# Editing an antibody Fv against a winged helix-turn-helix protein

The target is a winged helix-turn-helix domain-containing protein from an unclassified Candidatus Omnitrophota bacterium. The sequence used here may be just one domain of it.

Target sequence: MITEIGIVAGDIWHYLDQHKTSTLSELVKGTDRNRNVILMSLGWLAREGHVILEDLGNDYRITLRF

The binder is an antibody Fv, with heavy (HC) and light (LC) variable domains.

Starting design: VH: QVQLQESGPGLVKPSETLSLTCTVSGGSISSSGVRWGWIRQPPGKGLEWIGSITSSGNTYYNPSLKSRVTISVDTSKNQFSLKMNSMTAADTAVYYCARIPLRFDSDSGRLYPNLIDYWGQGTLVTVSS VL: QSALTQPPSVSGAPGQRVAISCTGSSAFNIGDNYVHWYQQLPRTAPKLLIYGSDRRASGVPDRFSGSQSGTSASLVITGLQPEDEADYFCQSADSSLKRIVFGTGTKVTVL

The predicted pose of the binder on its target:
């Protein structure tokens, strides 16, 4: 679980670096990863200070912190 | 092992445009999680980050230089480039290209961005009439 | 003005301990951002020494260590050796202005 979260976190970081920003829906689709693992990895990235999550109501906008 | 090499003219006239190219060897410019950067150092002085670029062409520029800097990438040549307009004597410096990876450390379990793990040798650019 | 301030120079005899501070400013408070350290030997490009505030890069002797506390970071060299005579730079990233920032640099002299 932790290793998978770390690997998926790297994939998320790379995706956001290439696209600058994304919604959660776009990120799940674009990485072709399980949504639950994406959410856990985003939580870890946010706790570590790598991403900023903005609540859009029905989705999240995710921005890579520089 | 990844190596970076700067190329371009060593002498630029005032008001003209500097154009430098960095050739990446021993690795791909499209490597996952990597940004490519330009850093300069005036003789006997400190380091200044100019800007960075991803292999998809997304750029980040030092706000103090942004108005006159363009960084570009050519993935087919495994190269990235710097153009800096309106050069003055204050721009005389050694110019370095740099690799800026996302580093995973298995002991800490953390991702570390914005470090520079490989530097080019540097090329001196003198601005003189 | 520099976002990160270091002492201009520090010195020590062989075998001694020296410490180099890297301090934020009103222009940039380090906060939760990592600090990286580079060694620049005379007439050479800088080389990564410490990343993530306290992780040694590959091949770096364990006499080099880094730490971060509050608004500052520190590089410590124990068992100072003649080959440690170089310029040392700290570096961080300012997320709000989307920029990489370097410290002012410290010349280490071995007496």
């Amino acid at each position: 679980m932790i290793t998978e979260i770390g690997i998926v976190a790297g994939d998320i970081w790379h995706y956001l670096d290439q696209h600058k920003t994304s919604t959660l829906s776009e990120l799940v689709k674009g990485t072709d990863r399980n949504r639950n693992v994406i959410l856990m990895s985003l939580g870890w990235l946010a706790r570590e200070g790598h991403v900023i999550l903005e609540d859009l109501g029905n989705d999240y906008r995710i921005t890579l912190r520089f | 092992q990844v190596q970076l090499q700067e190329s371009g003219p060593g002498l630029v006239k005032p008001s003209e445009t500097l154009s430098l190219t960095c050739t990446v060897s021993g690795g791909s410019i499209s490597s996952s999680g990597v940004r490519w950067g330009w850093i300069r150092q005036p003789p006997g002085k400190g380091l200044e980050w100019i800007g960075s670029i991803t292999s998809s062409g997304n750029t980040y520029y030092n706000p103090s230089l942004k108005s006159r800097v363009t960084i570009s990438v050519d993935t087919s040549k495994n190269q990235f480039s710097l153009k800096m307009n309106s050069m003055t004597a204050a721009d005389t410096a050694v110019y370095y290209c740099a690799r800026i990876p996302l580093r995973f450390d298995s002991d800490s379990g953390r991702l570390y961005p914005n470090l520079i793990d490989y530097w080019g040798q540097g090329t001196l650019v003198t601005v003189s009439s | 003005q520099s976002a990160l301030t270091q002492p201009p120079s520090v010195s020590g005899a062989p075998g001694q301990r020296v410490a180099i501070s890297c301090t934020g400013s009103s222009a940039f408070n380090i906060g939760d951002n990592y600090v990286h350290w580079y060694q620049q030997l005379p007439r050479t490009a800088p080389k990564l020494l410490i990343y993530g505030s306290d992780r040694r890069a590959s091949g770096v002797p364990d006499r080099f260590s880094g730490s971060q506390s509050g608004t500052s970071a520190s590089l410590v060299i124990t068992g100072l050796q003649p080959e440690d005579e170089a310029d040392y730079f700290c570096q961080s990233a300012d997320s709000s202005l989307k920029r990489i920032v370097f410290g002012t640099g410290t010349k280490v002299t071995v007496l």

The site runs along the target's first helix, past Gly6, Gly10, Trp13, His14, Asp17 and Gln18. It also takes in Trp44 and Glu48 on another helix, His50 in a loop, and Arg65 and Phe66 at the end of the chain. All structures and binding changes described here are computational predictions, not observations.

Numbering is sequential along each chain, with no antibody scheme applied. Residues marked HC or LC are the binder's, and unmarked ones are the target's. Each mutant is made from and compared with the parent, meaning the best design up to that point.

## HC L111Y

HC Leu111, in CDR-H3, rests against Ala9 and Trp44, and its backbone hydrogen-bonds to His50. With tyrosine here, the modelled interaction gets much stronger, and this mutant becomes the parent.

The tyrosine lies against Gly10 and His50 and hydrogen-bonds to the backbone of Gly6 and Gly10, while its own main chain bonds to Glu48 as well as His50. Glycines leave a helix's backbone exposed, which probably suits a flat ring with a polar tip. The gain comes even though HC Arg110 ends up near the like-charged Arg47.

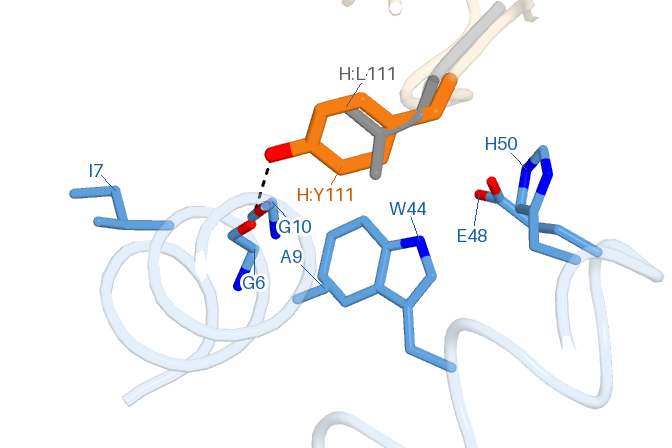
HC L111Y with Gly6, Ala9, Gly10, Trp44, Glu48 and His50, showing the old side chain in gray, the new one in orange and target residues in blue. In every panel, a dashed line is a polar contact in that particular model; the text counts only contacts that most of the models share.

## HC G33N

HC Gly33, in CDR-H1, offers only a backbone hydrogen bond to His14. Predicted binding is improved by asparagine, and the edit is carried forward.

The original bond survives, and the new side chain settles against Trp13 and His14 and hydrogen-bonds to the Gly10 backbone. A small amide seems to fill spare room while satisfying the exposed main chain. HC Arg110 also loses its close approach to Arg47.

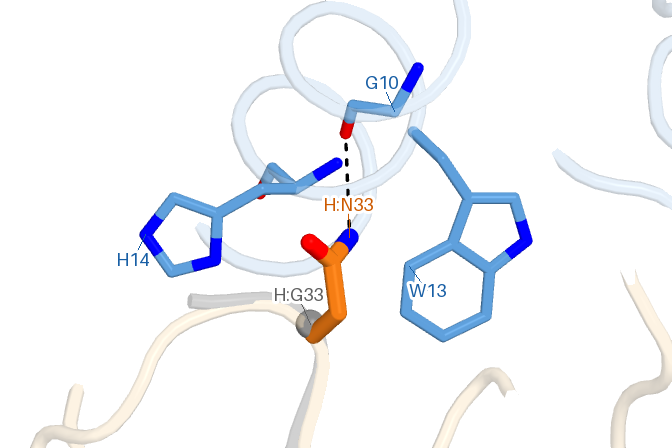
HC G33N beside Gly10, Trp13 and His14.

## HC G109F

HC Gly109, in CDR-H3, only grazes Trp44 and Glu48. Putting phenylalanine in its place leaves predicted binding essentially unchanged, so the parent stays.

The ring does reach Ile2 and Trp44, both reasonable hydrophobic partners. The contacts don't explain why this brings no gain.

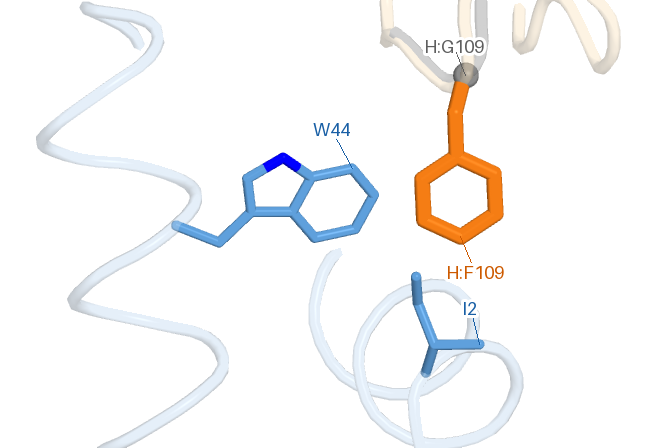
HC G109F with Ile2 and Trp44.

## HC R35I

HC Arg35, in CDR-H1, lies against Trp13 and Asp17 and forms a salt bridge with the aspartate. The isoleucine mutant ranks far worse and is dropped.

Its placement on the target is too uncertain to read contacts from. Isoleucine has neither the reach nor the charge of arginine, so a likely cost is leaving Asp17 without its partner.

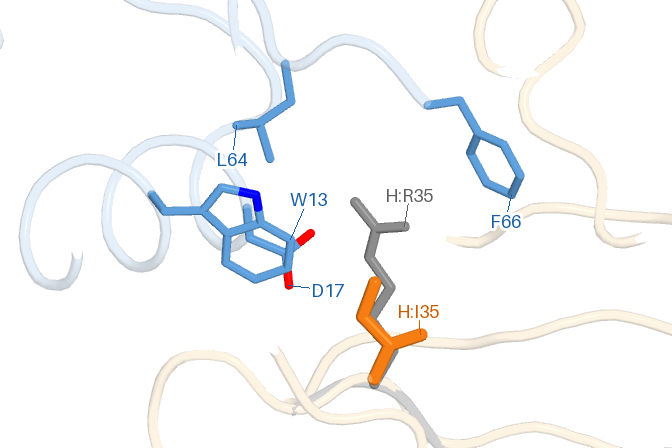
HC R35I laid onto the parent's pose, with Trp13, Asp17, Leu64 and Phe66.

## HC T54K

HC Thr54, in CDR-H2, also touches Asp17. Lysine at this position is expected to hurt badly, and the parent is kept.

No reliable binding geometry emerges. A positive charge near an aspartate looks sensible, but HC Arg35 already pairs with Asp17, and a long cationic side chain may crowd and repel it.

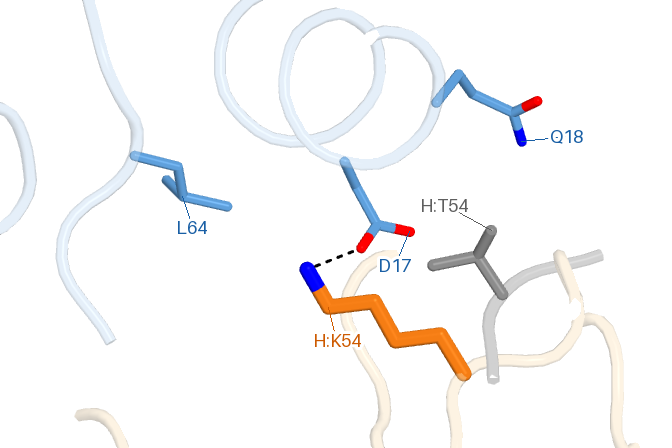
HC T54K near Asp17, Gln18 and Leu64.

## HC G109A

This edit adds a methyl group to HC Gly109, which has only marginal contact with Trp44 and Glu48. The mutant ranks about level with the parent and is not adopted.

Alanine stays as remote from those residues as glycine. Since phenylalanine is also neutral, the position appears tolerant of size in this parent.

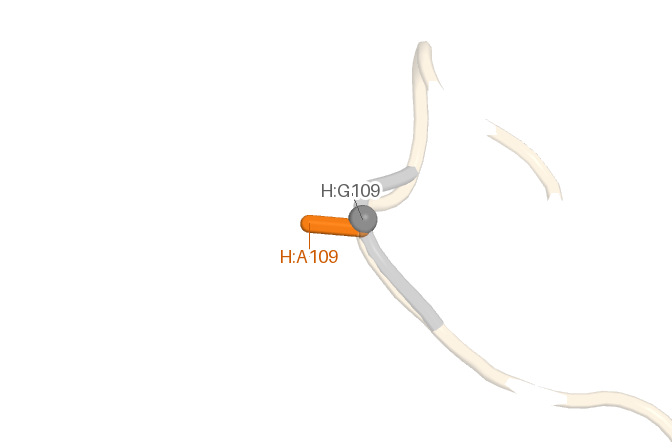
HC G109A, with no target residue close enough to be drawn.

## HC Y111Q

In the parent, HC Tyr111 covers Gly10, hydrogen-bonds to the Gly6 backbone, and bonds through its main chain to Glu48 and His50. Predicted binding is much weaker with glutamine, so the tyrosine stays.

Glutamine keeps the bond to Gly6 but loses the rest. HC Asn33 also lets go of Gly10 and Trp13, and LC Asp32 loses a salt bridge with Arg65. New links from HC Tyr60 to Asp17 and HC Arg110 to Glu48 do not compensate. Reaching Gly6 is apparently not enough, and the rigid ring probably helps seat the loop.

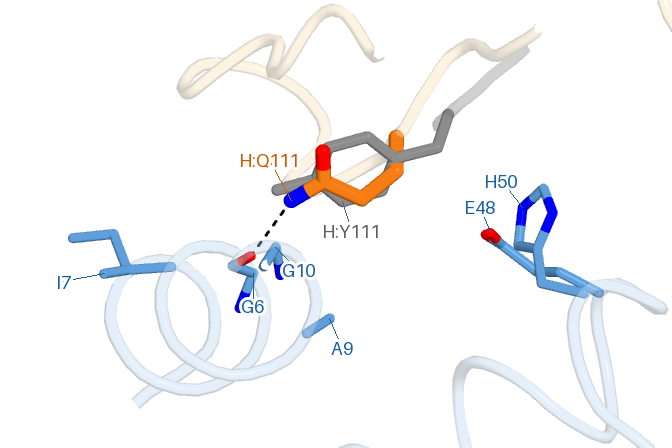
HC Y111Q with Gly6, Ala9, Gly10, Glu48 and His50.

## LC I100V

LC Ile100, in CDR-L3, is one of several side chains gathered around Phe66. Trimming it to valine sharply reduces predicted binding, and the edit is discarded.

The model cannot place this mutant with confidence. Losing a methylene could loosen the pocket for Phe66, though that hardly explains so large an effect.

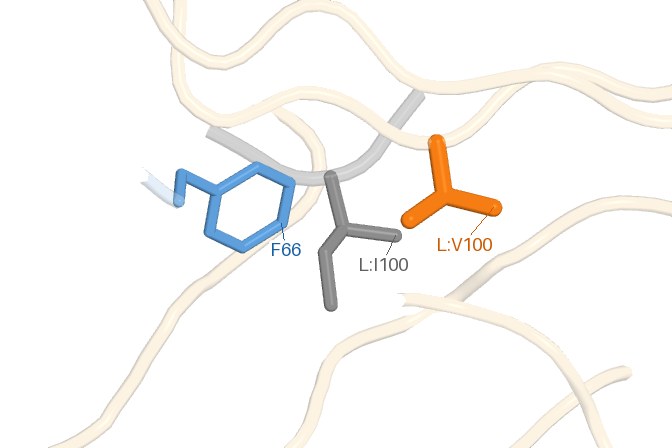
LC I100V next to Phe66.

## HC Y60H, HC L102K and LC R99K

HC Tyr60 touches Phe66, HC Leu102 touches Trp13, and LC Arg99 just brushes Phe66. When they become histidine, lysine and lysine respectively, the modelled interaction gets far weaker. None of the edits is kept.

There is no dependable pose, and the blame cannot be apportioned. Shrinking a ring beside Phe66 and putting a charge in place of the leucine against Trp13 are both plausible costs.

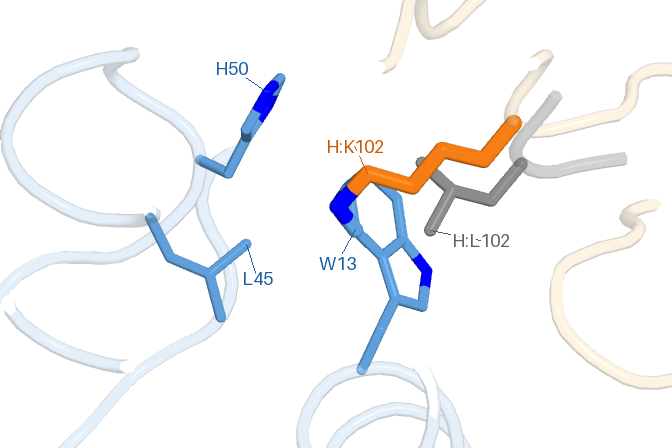
HC L102K with Trp13, Leu45 and His50.

## HC N58S

HC Asn58, in CDR-H2, hydrogen-bonds to the backbone of Asp17 and Gln18 and leans on Lys20. Serine ranks worse, leaving the parent in place.

The shorter side chain hardly reaches any of these residues, although HC Tyr60 picks up contact with Lys20. Asparagine's length and amide group probably matter for engaging the backbone at the end of the helix.

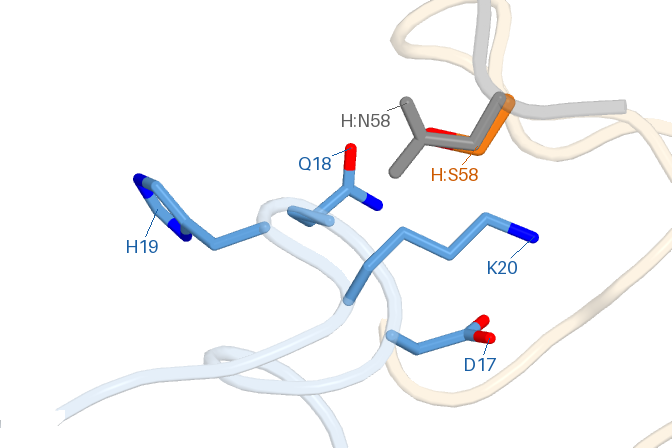
HC N58S with Asp17, Gln18, His19 and Lys20.

## HC G109F, HC N114H and LC S95Y

HC Gly109 skims Trp44 and Glu48, and HC Asn114 makes only slight contact with Phe66. LC Ser95 touches Arg65 and hydrogen-bonds to it and to the Phe66 backbone. With phenylalanine, histidine and tyrosine respectively, predicted binding is stronger, and the triple mutant becomes the parent.

HC Phe109 meets Ile2 and Trp44. HC His114 sits against Phe66 and hydrogen-bonds to its backbone, while LC Tyr95 gives up the serine's bonds to lie along Arg65 and Phe66. HC Arg110 trades packing against Glu48 for a salt bridge with it. The HC Trp49 contact with Phe66 and the LC Asp32 salt bridge with Arg65 are lost.

Because HC G109F is neutral alone, better enclosure of the target's tail is a plausible explanation, but no single edit can be credited.

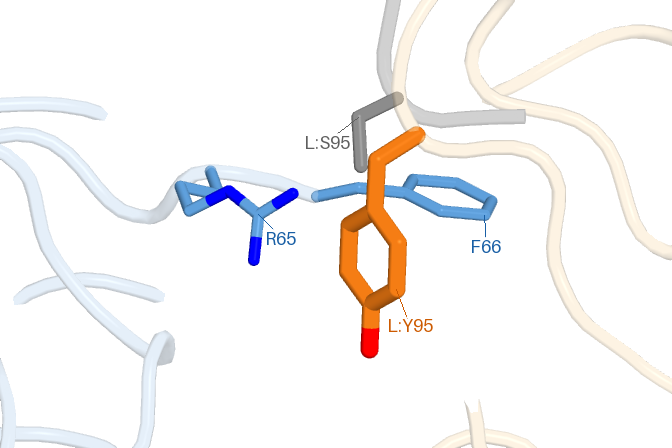
LC S95Y with Arg65 and Phe66.

## HC N33G, HC Y111F and LC K98R

HC Asn33 engages Gly10, Trp13 and His14. HC Tyr111 contacts Gly6, Gly10 and Trp44 and hydrogen-bonds to Gly6 and His50, and LC Lys98 lies against Phe66. Changing them to glycine, phenylalanine and arginine greatly reduces predicted binding, so the parent stands.

HC Gly33 retains only its backbone bond to His14. HC Phe111 still makes broad contact but has no hydroxyl for Gly6, and the HC Arg110 salt bridge goes. LC Arg98 keeps Phe66 and adds a bond to the Arg65 backbone. Losing side-chain bonds to the first helix is a likely cause, consistent with the earlier gain from HC G33N, though the edits are not separated here.

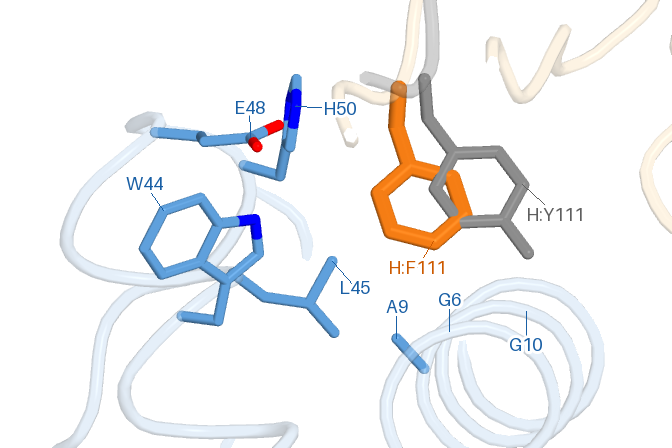
HC Y111F with Gly6, Ala9, Gly10, Trp44, Glu48 and His50.

## HC H114W

HC His114, in CDR-H3, touches Phe66 and hydrogen-bonds to its backbone. The modelled interaction gets weaker with tryptophan, and histidine is retained.

Tryptophan makes the same kinds of contact, and LC Lys98 even gains a bond to the Arg65 backbone. The contacts don't account for the loss, although the larger ring may be a tight fit.

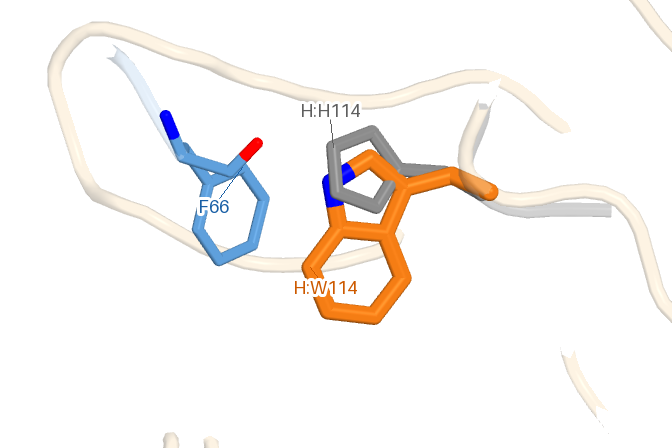
HC H114W beside Phe66.

## HC L102N, HC F109W and LC R99Y

HC Leu102 rests on Trp13, HC Phe109 on Ile2 and Trp44, and LC Arg99 is at the fringe of Phe66. Asparagine, tryptophan and tyrosine in their respective places are together expected to hurt, and the mutant is set aside.

HC Asn102 still touches Trp13, but with a more polar surface. HC Trp109 leaves Trp44 and lies against Ile2, Thr3 and Gly6, while LC Tyr99 remains peripheral. HC Asn33 also loses its packing against His14. Any of these changes could contribute.

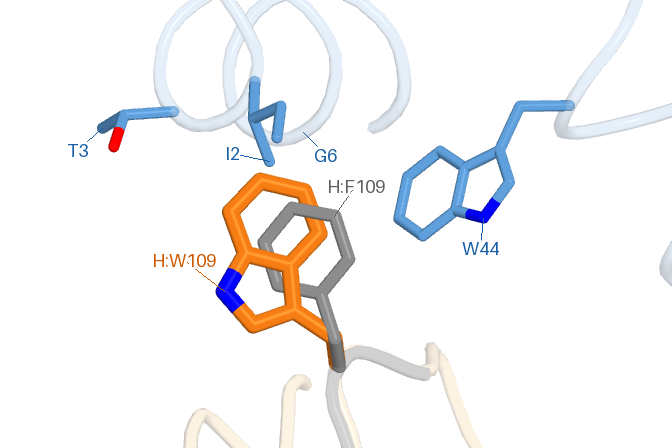
HC F109W with Ile2, Thr3, Gly6 and Trp44.

## HC N33Y

HC Asn33 nestles against Trp13 and His14, hydrogen-bonding to the backbone of Gly10 and His14. Predicted binding is weaker with tyrosine, which is not carried forward.

The ring contacts Gly10 and His14, finds a hydrogen bond to Asp11, and keeps its main-chain bond to His14. It gives up Trp13 and the bonds to the helix backbone, which the compact amide seems better shaped to make.

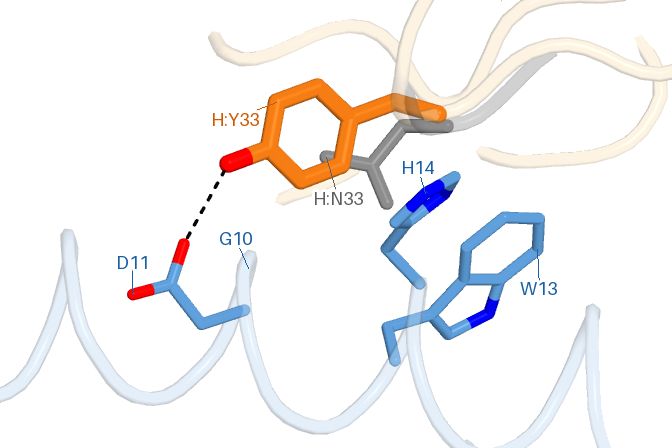
HC N33Y with Gly10, Asp11, Trp13 and His14.

## HC N33W

Here tryptophan replaces the same HC Asn33, with its contacts to Gly10, Trp13 and His14. The mutant ranks far worse, and asparagine stays.

The indole touches only Gly10, and even the main-chain bond to His14 is gone. HC Ser55 and HC Ser56 lose bonds to Gln18, and HC Tyr111 loses Trp44. New bonds form from HC Arg35 to Phe66, LC Tyr34 to Glu48 and LC Lys98 to Arg65, suggesting that the bulk shifts the whole Fv on the target.

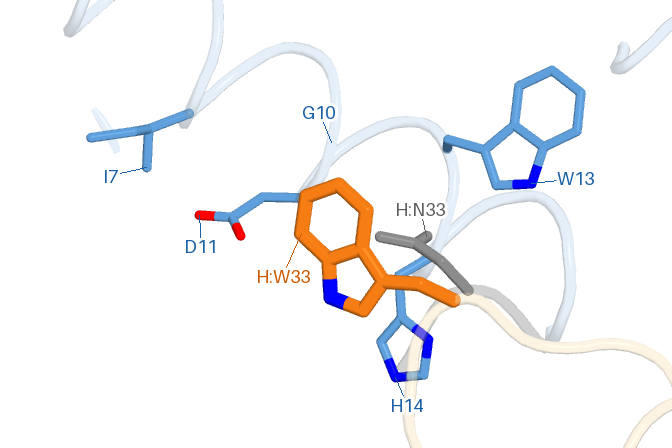
HC N33W with Ile7, Gly10, Asp11, Trp13 and His14.

## HC R110Y

HC Arg110, in CDR-H3, forms a salt bridge with Glu48. Tyrosine reduces predicted binding, so the parent is kept.

The ring lies against Glu48 but cannot pair with its charge, and HC Asn33 loses its packing against His14. The missing salt bridge is the simplest explanation.

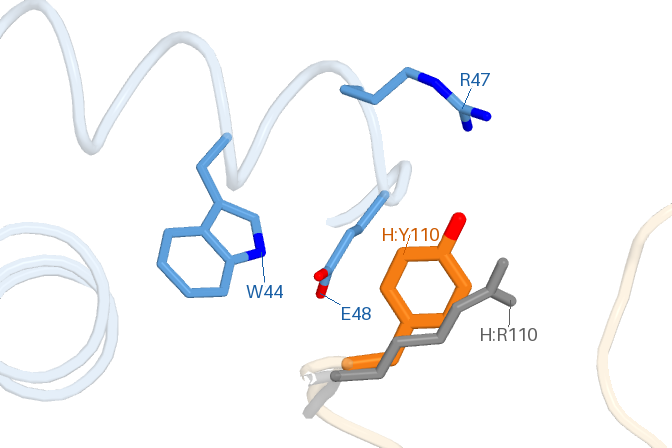
HC R110Y with Trp44, Arg47 and Glu48.

## The resulting design

The best design overall carries HC G33N, HC G109F, HC L111Y, HC N114H and LC S95Y. It ranks far better than the start, and its interface is predicted with confidence.

Final design: VH: QVQLQESGPGLVKPSETLSLTCTVSGGSISSSNVRWGWIRQPPGKGLEWIGSITSSGNTYYNPSLKSRVTISVDTSKNQFSLKMNSMTAADTAVYYCARIPLRFDSDSFRYYPHLIDYWGQGTLVTVSS VL: QSALTQPPSVSGAPGQRVAISCTGSSAFNIGDNYVHWYQQLPRTAPKLLIYGSDRRASGVPDRFSGSQSGTSASLVITGLQPEDEADYFCQSADYSLKRIVFGTGTKVTVL

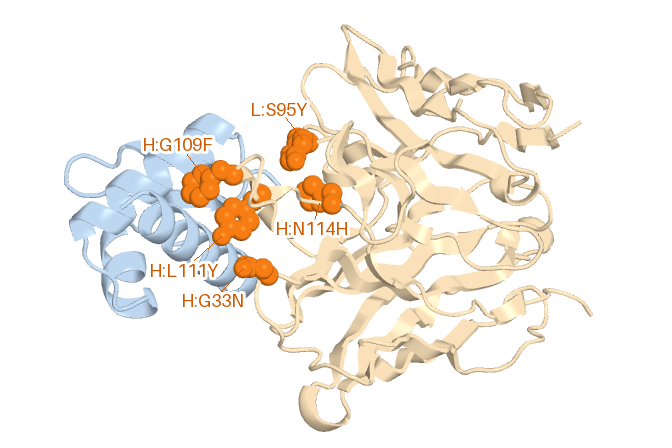
The whole final complex, with the target in pale blue, the binder in pale orange and the side chains that differ from the start as orange spheres.

## What this target wants from a binder

Along the first helix, the predictions favor side chains that lie close and hydrogen-bond to exposed backbone. That means tyrosine at HC 111 over Gly6 and Gly10, a compact asparagine at HC 33 by Trp13 and His14, and another asparagine at HC 58 near the helix end. They also favor arginines at HC 35 and HC 110 to pair with Asp17 and Glu48. Leucine at HC 102 against Trp13 looks worth keeping, though it is only ever changed in combination.

Around Arg65 and Phe66, the preferred arrangement is a largely aromatic and hydrophobic enclosure, with HC Tyr60, HC His114 and LC Tyr95, and with isoleucine retained at LC 100. The support for HC His114 and LC Tyr95 comes mainly from a combined mutant, and HC 109 appears comparatively tolerant.

The predictions argue against large rings at HC 33, tryptophan at HC 114, glutamine at HC 111, lysine at HC 54, shortening HC 58 or LC 100, and removing either arginine's charge. Added contacts alone are not reliably expected to help, particularly when they displace hydrogen bonds to the target's backbone.